# Changing a minibinder against a Methanospirillum Panacea-domain protein

The target is an antitoxin SocA-like Panacea domain-containing protein from Methanospirillum, possibly just one domain of it.

Target sequence: MADIEKAIACLKALDFYFDISQFEHRLIVQKVIFLLQLKGFHLGYPYGLYVRGPYSPSLASDYYHQKEEFKSLITGKDLTGEEHQIIQNLDKIFNKKASYLEIGGTYGYFAYVLSYDPLKAMKMVKKMKSQYSDSQIAIGISKAKEFLYPPTEEEKQLLENETAPWKAVALNTLLSD

The site is mostly helical and mixes hydrophobic with charged side chains. The binder meets it with two helices.

Starting binder: MSKKEKRFIFWLILRLYIIQDELQKLAEKKMAKAGGSDPKTRREIRKLLKATKKLGSPIEKLWKKV

Computed backbone of the complex, before any changes:
């Protein structure tokens, strides 16, 4: 049984003014709830893969049948401090950007629900989301990985060391007039 | 190749695509400052964008060896 009260509590913690009439808002809500469930929130919404990525018809049924509660963020449930921090981190990473939530959610489905190898999952995202550039797809996947399975501090340092010379050369080229 | 090395290489692939995007945004910002229609500036920006796009193919070839 899906936990409608807790789903609304997640949107409240996100400070998201949900306008159900806007497709972009419905896409944001669908992807946020999906990513939170991958992170261990037990909200009870089954997801499948659709044209615009992970989608739960039961979540849609809930927000259409309880429009006022979802719009006004009316809930009887509180979240733990840890749950609030996870939601704040999700928002810091994605900033409610629908395109990156769609890309990151789609990658999350292939990589973590279907257990595809990461490069295969990225190639499937590229195939399904051909309207987005390779860099947009890489940013969206990077954001999903940062949220779900972030690099260690050692990995961050090594990545910075490996990429800094490329950034420096490129910046010198663009900034030299 | 180990699981740890594959994880690092995939993060590296993602970071290089993101650097490519940062370069593209800087080139577009430079174009906007130049008035956006100067043929010489557009040609130089197109050259930069082509160069940055070439970074993706060698990286994906490396991953295929894994």
């Amino acid at each position: 049984m899906a936990d409608i009260e807790k789903a609304i509590a997640c949107l409240k913690a996100l400070d998201f003014y949900f306008d159900i009439s806007q497709f972009e808002h419905r896409l944001i809500v669908q992807k946020v709830i999906f990513l939170l469930q991958l992170k261990g929130f037990h909200l009870g919404y089954p997801y499948g893969l659709y044209v615009r990525g992970p989608y739960s018809p039961s979540l849609a049924s809930d927000y259409y049948h309880q429009k006022e509660e979802f719009k006004s963020l009316i809930t009887g449930k509180d979240l733990t401090g840890e749950e609030h921090q996870i939601i704040q981190n999700l928002d810091k990473i994605f900033n409610k950007k629908a395109s990156y939530l769609e890309i990151g959610g789609t990658y999350g489905y292939f990589a973590y629900v279907l257990s595809y190898d990461p490069l295969k999952a990225m190639k499937m995202v590229k195939k399904m989301k051909s309207q987005y550039s390779d860099s947009q797809i890489a940013i969206g996947i990077s954001k999903a990985k940062e949220f779900l399975y972030p690099p260690t501090e050692e990995e961050k340092q090594l990545l910075e060391n490996e990429t800094a010379p490329w950034k420096a050369v490129a910046l010198n080229t663009l900034l030299s007039d | 190749m180990s699981k740890k090395e594959k994880r690092f290489i995939f993060w590296l692939i993602l970071r290089l695509y993101i650097i490519q995007d940062e370069l593209q945004k800087l080139a577009e910002k430079k174009m906007a400052k130049a008035g956006g229609s100067d043929p010489k500036t557009r040609r130089e920006i197109r050259k930069l964008l082509k160069a940055t796009k070439k970074l993706g193919s060698p990286i994906e070839k490396l991953w295929k060896k894994v």

Residues numbered up to 66 here are the binder's, and those above 100 are the target's. All structures and binding effects are computed, not measured. Each mutant is made from, and compared with, the best design so far, called the reference.

## L12D

L12D lowers predicted affinity, so the starting design remains the reference. L12, on the first helix, rests against the target's L159, whereas the mutant cannot be placed reliably. A carboxylate is probably a poor partner for that leucine.

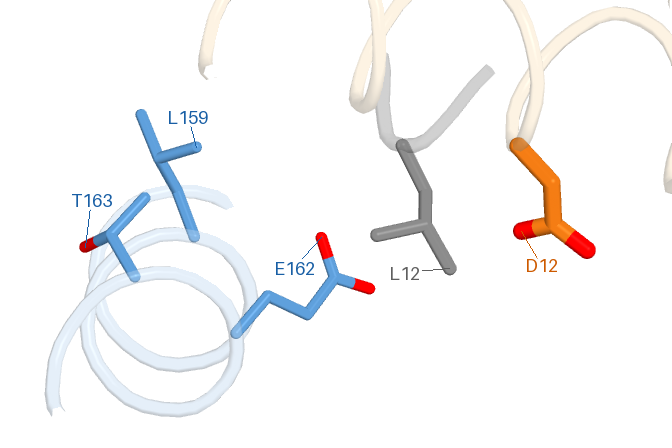
L12D near L159, E162 and T163, with the old side chain gray, the new one orange and target residues blue. In every panel, a dashed line is a polar contact in that particular model; some don't hold up in repeat predictions, and the text doesn't count them.

## E44Q

With E44Q, predicted affinity is higher, and this mutant becomes the reference. The glutamate, on the second helix, makes no lasting contact, but the neutral glutamine lies against T173. Losing a negative charge near the target's D177 may help. Farther away, L14 and Y17 reach M122, and Y17 hydrogen-bonds to K126.

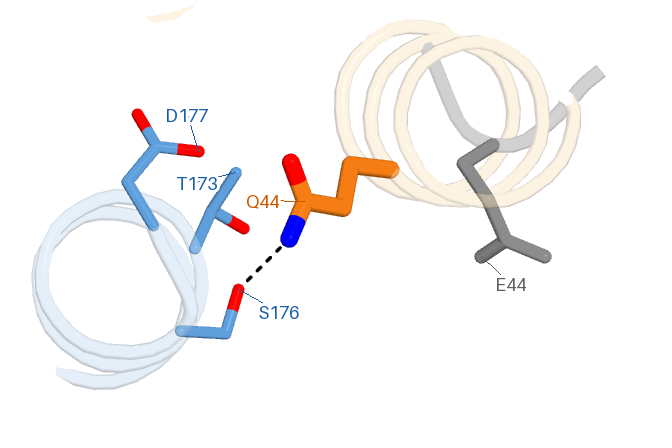
E44Q beside T173, S176 and D177, with the old binder laid onto the new pose.

## I18L and I19V

Together, I18L and I19V give much lower predicted affinity and are dropped. In the reference, I18 touches I139, while I19 sits among T163, W166 and K167. The mutant's placement is uncertain. Both changes stay hydrophobic, so shape may matter, though neither can be blamed individually.

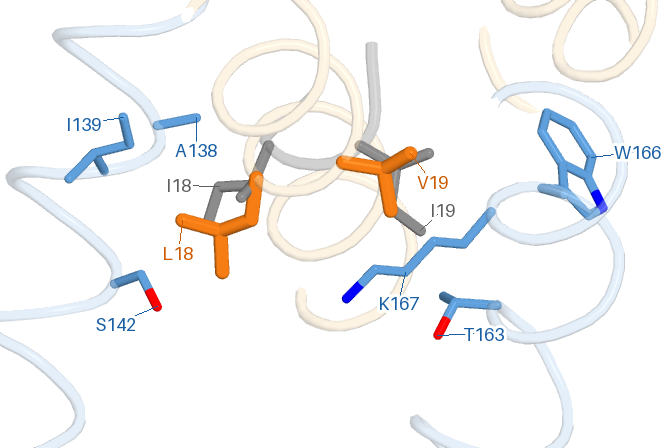
I18L and I19V with target residues including I139, T163, W166 and K167.

## F8I and I19T

Predicted affinity falls sharply with F8I and I19T, and the reference stands. F8 spreads its ring over L158, L159 and E162. Isoleucine offers less surface there, and threonine puts a hydroxyl where I19 meets W166. Either could account for the lack of a dependable pose.

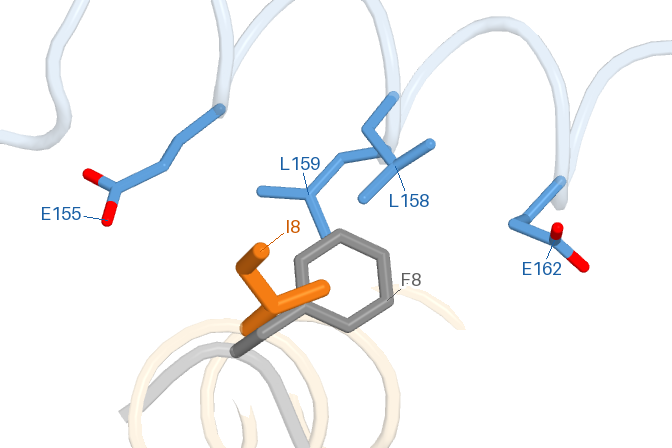
F8I beside E155, L158, L159 and E162.

## F8D and L16I

The F8D and L16I mutant is also far lower in predicted affinity and is set aside. No clear binding mode emerges. L16 only grazes T163 and W166, so I suspect the aspartate, which trades ring contacts for a negative charge near E155 and E162, but the pair leaves that unproven.

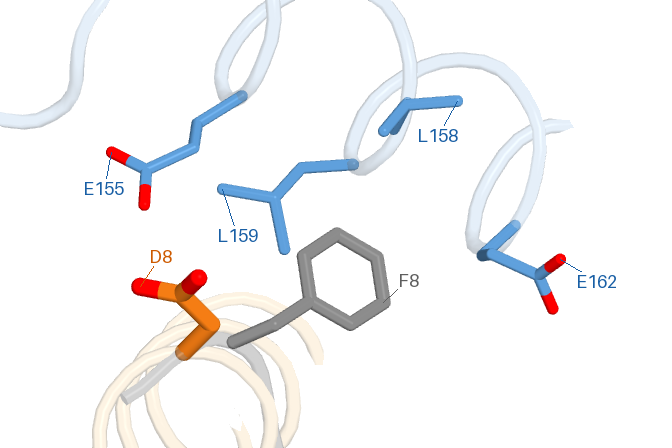
F8D near E155, L158, L159 and E162, with the mutant laid onto the earlier pose.

## L14A and I19Y

Combining L14A with I19Y lowers predicted affinity greatly, and neither is kept. L14 nestles among M122, A138, I141, S142 and K145. Alanine would leave much of that space empty, while tyrosine might crowd the spot I19 occupies by W166. Without a reliable pose, both remain guesses.

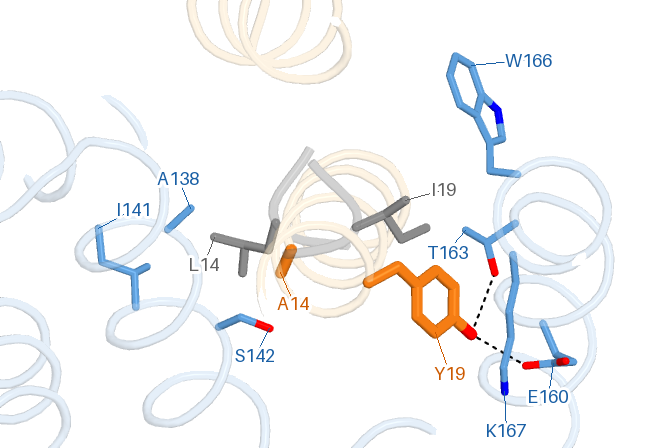
L14A and I19Y with target residues including A138, I141, T163 and W166.

## W11L and R15E

W11L with R15E makes predicted affinity much higher, giving a new reference. The smaller leucine keeps the tryptophan's contacts with K145 and L159, gives up S142 and P151, and adds E155. Position 15 touches L159 before and after, but its charge is reversed.

Elsewhere, K6 gains L119, I13 gains M122, L23 gains V169, and R7 no longer sits close to the like-charged K145. The binder seems to seat itself differently, though this mutant cannot say which change is responsible.

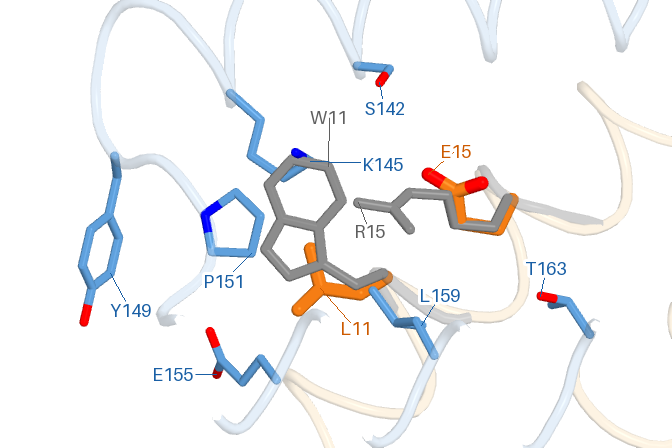
W11L and R15E with target residues including K145, E155 and L159.

## E15R

Reverting with E15R alone sends predicted affinity much lower, so glutamate stays. The arginine leaves L159 for T163 and comes close to K167. R7 again approaches K145, while the I13–M122 and L14–K145 contacts and the D21–S135 hydrogen bond disappear. Glutamate forms no salt bridge in the reference, so its advantage may lie in avoiding repulsion from K167.

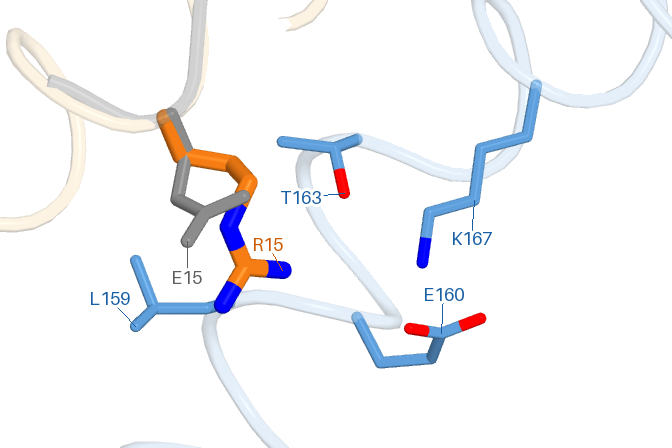
E15R among L159, E160, T163 and K167.

## F8R and A51G

Pairing F8R with A51G yields far lower predicted affinity, and the pair is discarded. The mutant has no convincing pose. Arginine is an unlikely substitute for a ring against L158 and L159. Glycine removes the methyl group that touches V169 and may also loosen the second helix.

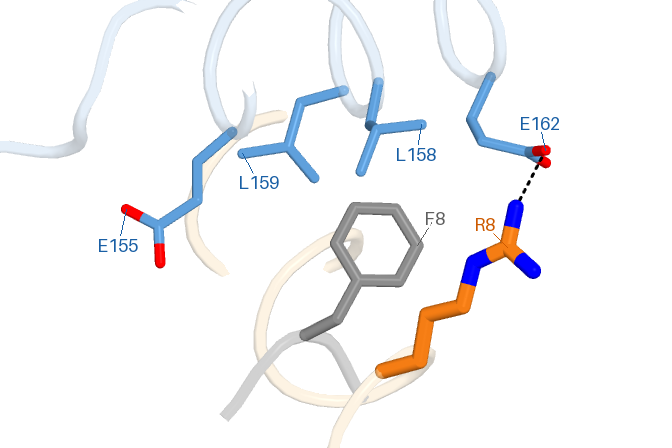
F8R beside E155, L158, L159 and E162.

## D21N and K47R

Predicted affinity is higher with D21N and K47R, and both enter the reference. N21 still touches S135 but lacks the aspartate's hydrogen bond. On the second helix, K47 skims V169, whereas R47 brushes N172, T173 and S176. R7 gains a hydrogen bond to the Y149 backbone, and L14 loses K145. These small shifts do not clearly explain the gain or assign it to either change.

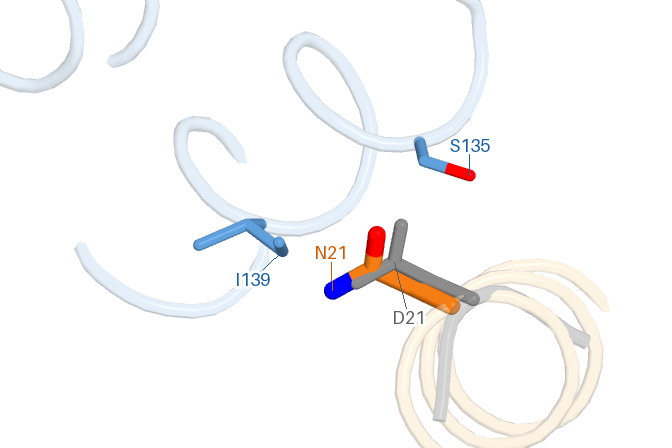
D21N next to S135 and I139.

## L11W and A51G

For L11W with A51G, predicted affinity is much lower, leaving the reference unchanged. Bulk returns where L11 fits against K145, E155 and L159, and the A51 methyl against V169 goes. The mutant cannot be positioned with confidence, and either change could be the cause.

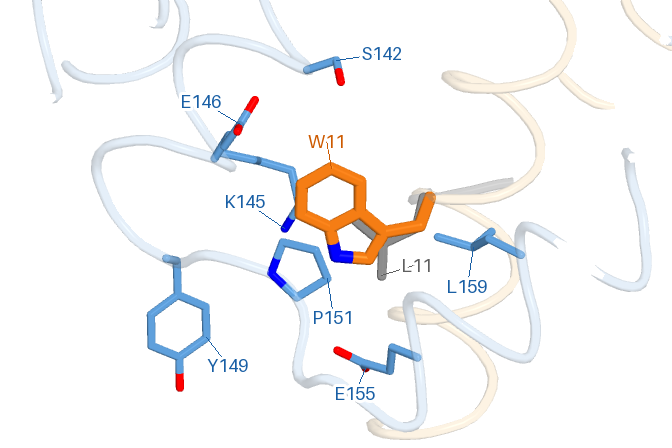
L11W with target residues including K145, P151, E155 and L159.

## R7E and F10Y

R7E and F10Y together bring a large drop in predicted affinity and are not retained. R7 forms a salt bridge with E155 and hydrogen bonds to the backbone of Y149 and P150, none of which glutamate could reproduce. F10 is enclosed by Y107, P118, L119, M122, I141 and K145, a mostly nonpolar pocket that may not welcome a hydroxyl. No trustworthy pose remains.

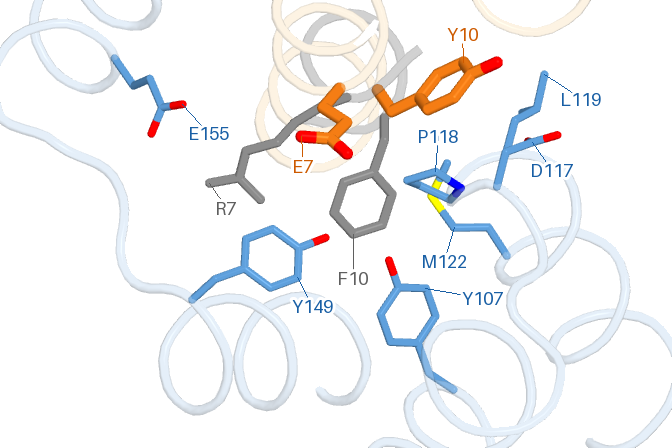
R7E and F10Y with target residues including Y107, M122, Y149 and E155.

## L12K and K65M

The mutant carrying L12K and K65M has much lower predicted affinity and goes no further. Its binding mode is unresolved. K65 has no persistent target contact to lose, whereas L12 lies against L159 and E162. Taken with L12D, this suggests that position 12 needs a hydrophobic side chain, although the lysine is not tested alone.

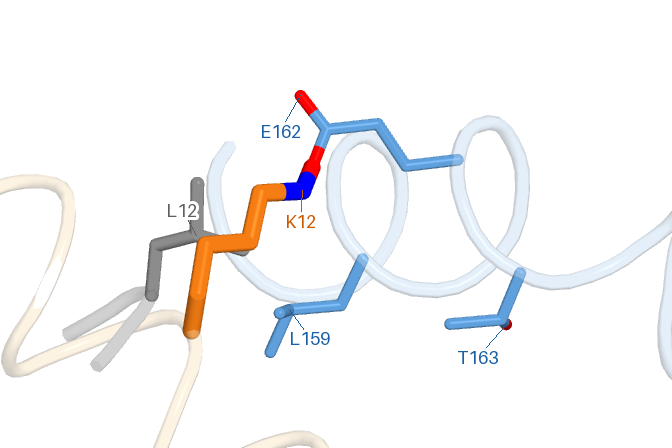
L12K beside L159, E162 and T163.

## L23G and K54A

Trimming side chains with L23G and K54A leaves predicted affinity far lower, so the reference holds. Glycine loses the leucine's contact with A170, and alanine hardly reaches W166, which the lysine lay against. E15 moves from L159 to T163 and forms a salt bridge with K167, while Y17 loses its hydrogen bond to K126. The new salt bridge apparently cannot repay these losses.

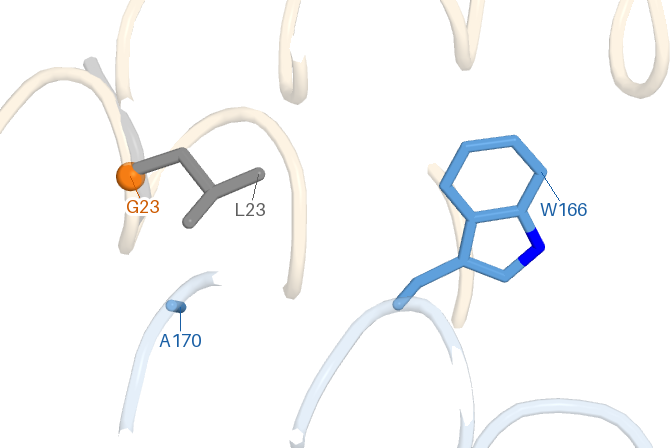
L23G near W166 and A170.

## L11W

On its own, L11W lowers predicted affinity steeply, and leucine is retained. The contacts with K145, E155 and L159 give way to an uncertain pose. Tryptophan does fit in the starting design, so its bulk may suit the present arrangement poorly. This change alone could explain the earlier result with A51G.

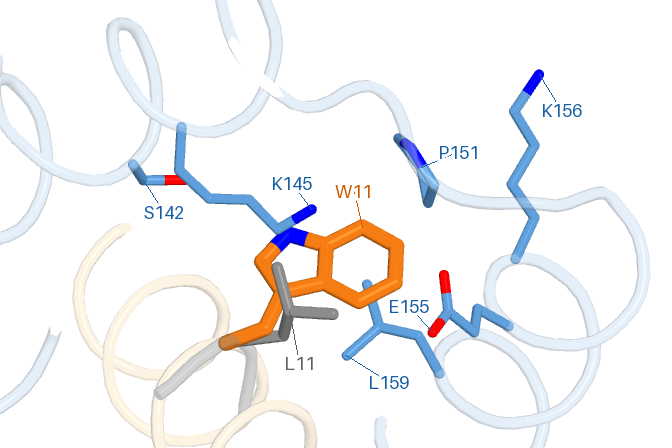
L11W with target residues including S142, K145, E155 and L159.

## K40R and L55F

Much lower predicted affinity follows from K40R and L55F, and neither carries forward. R40 loses the lysine's contact with D177, while F55 still meets W166. I19, however, loses W166, E15 loses L159 and Q44 loses T173, despite a new K6–D117 salt bridge. The larger ring may push the helices out of position, but its effect is not isolated.

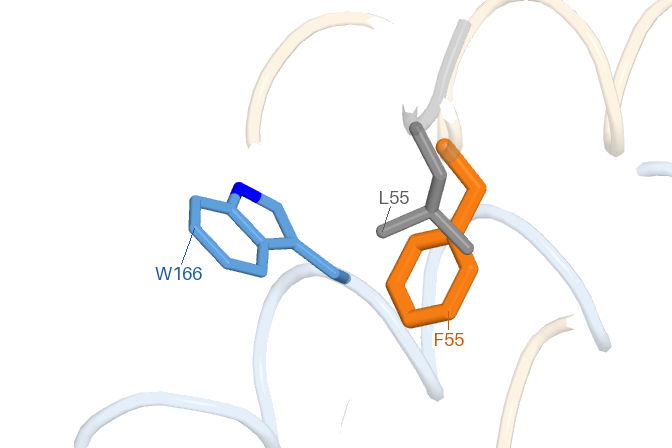
L55F against W166.

## R7D and F8R

With R7D and F8R, predicted affinity is far lower, and the reference is kept. Aspartate would face E155 with like charge and forfeit the hydrogen bonds to the Y149 and P150 backbone, while the ring covering L158 and L159 is gone. Moving the arginine along by one residue does not preserve a credible pose.

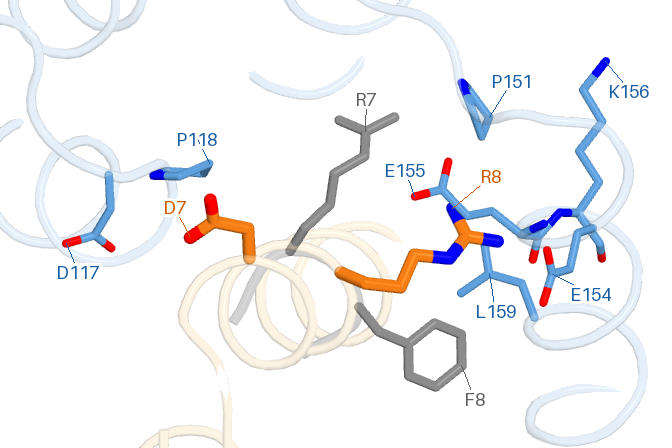
R7D and F8R near P151, E154, E155 and L159, with the mutant laid onto the earlier pose.

## L48T and V66L

L48T plus V66L gives markedly lower predicted affinity and is rejected. Threonine keeps only a glancing touch of T173, where leucine makes firm contact. At the binder's C-terminus, L66 still meets L119 but loses the backbone hydrogen bond to K123. K6 and I9 also lose L119, and R7 loses its Y149 hydrogen bond and nears K145. Fresh E15–T163 and N21–I139 contacts evidently do not compensate.

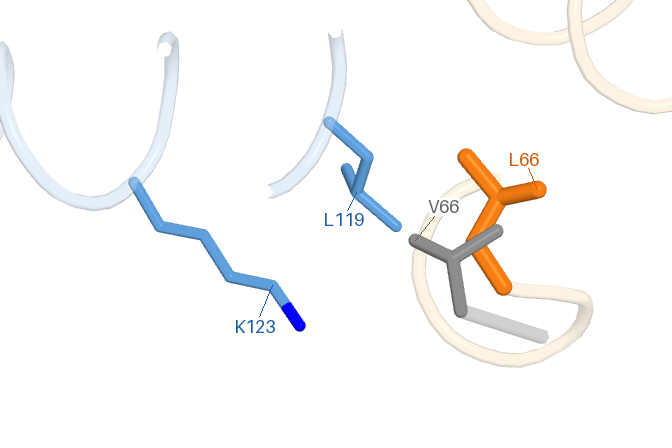
V66L beside L119 and K123.

## The best design and what the target wants

The best design carries W11L, R15E, D21N, E44Q and K47R. Its predicted affinity is much higher than the starting design's, and its interface is modelled with confidence.

Final binder: MSKKEKRFIFLLILELYIIQNELQKLAEKKMAKAGGSDPKTRRQIRRLLKATKKLGSPIEKLWKKV

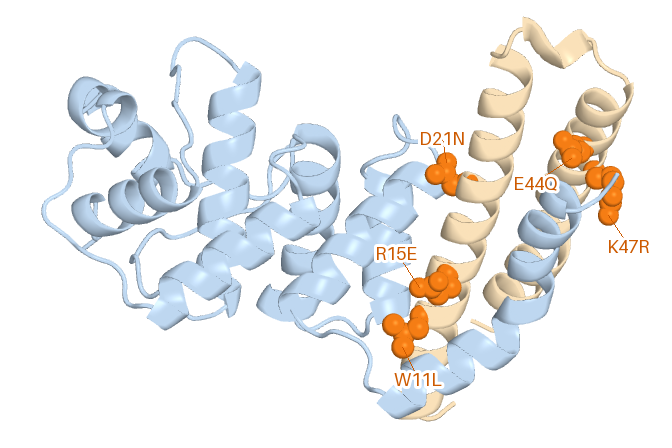
The final complex, with the target pale blue, the binder pale orange and the changed side chains as orange spheres.

The predictions favor a hydrophobic face on the first helix: F8, L11 and L12 around the target's L159, F10 and L14 by M122 and I141, I19 against W166, and L23 on A170. The second helix supports it with L48 on T173, A51 on V169, and K54 and L55 on W166. Among polar positions, they favor R7 facing E155 and the Y149–P150 backbone, glutamate at 15 and neutral glutamine at 44. N21 and R47 are supported only as a pair.

Single changes give the firmest evidence, supporting Q44 and arguing against tryptophan at 11, aspartate at 12 and arginine at 15. More tentatively, the paired changes argue against an acid at 7, replacing F8 or I19, and shrinking the side chains that hold either helix against the target.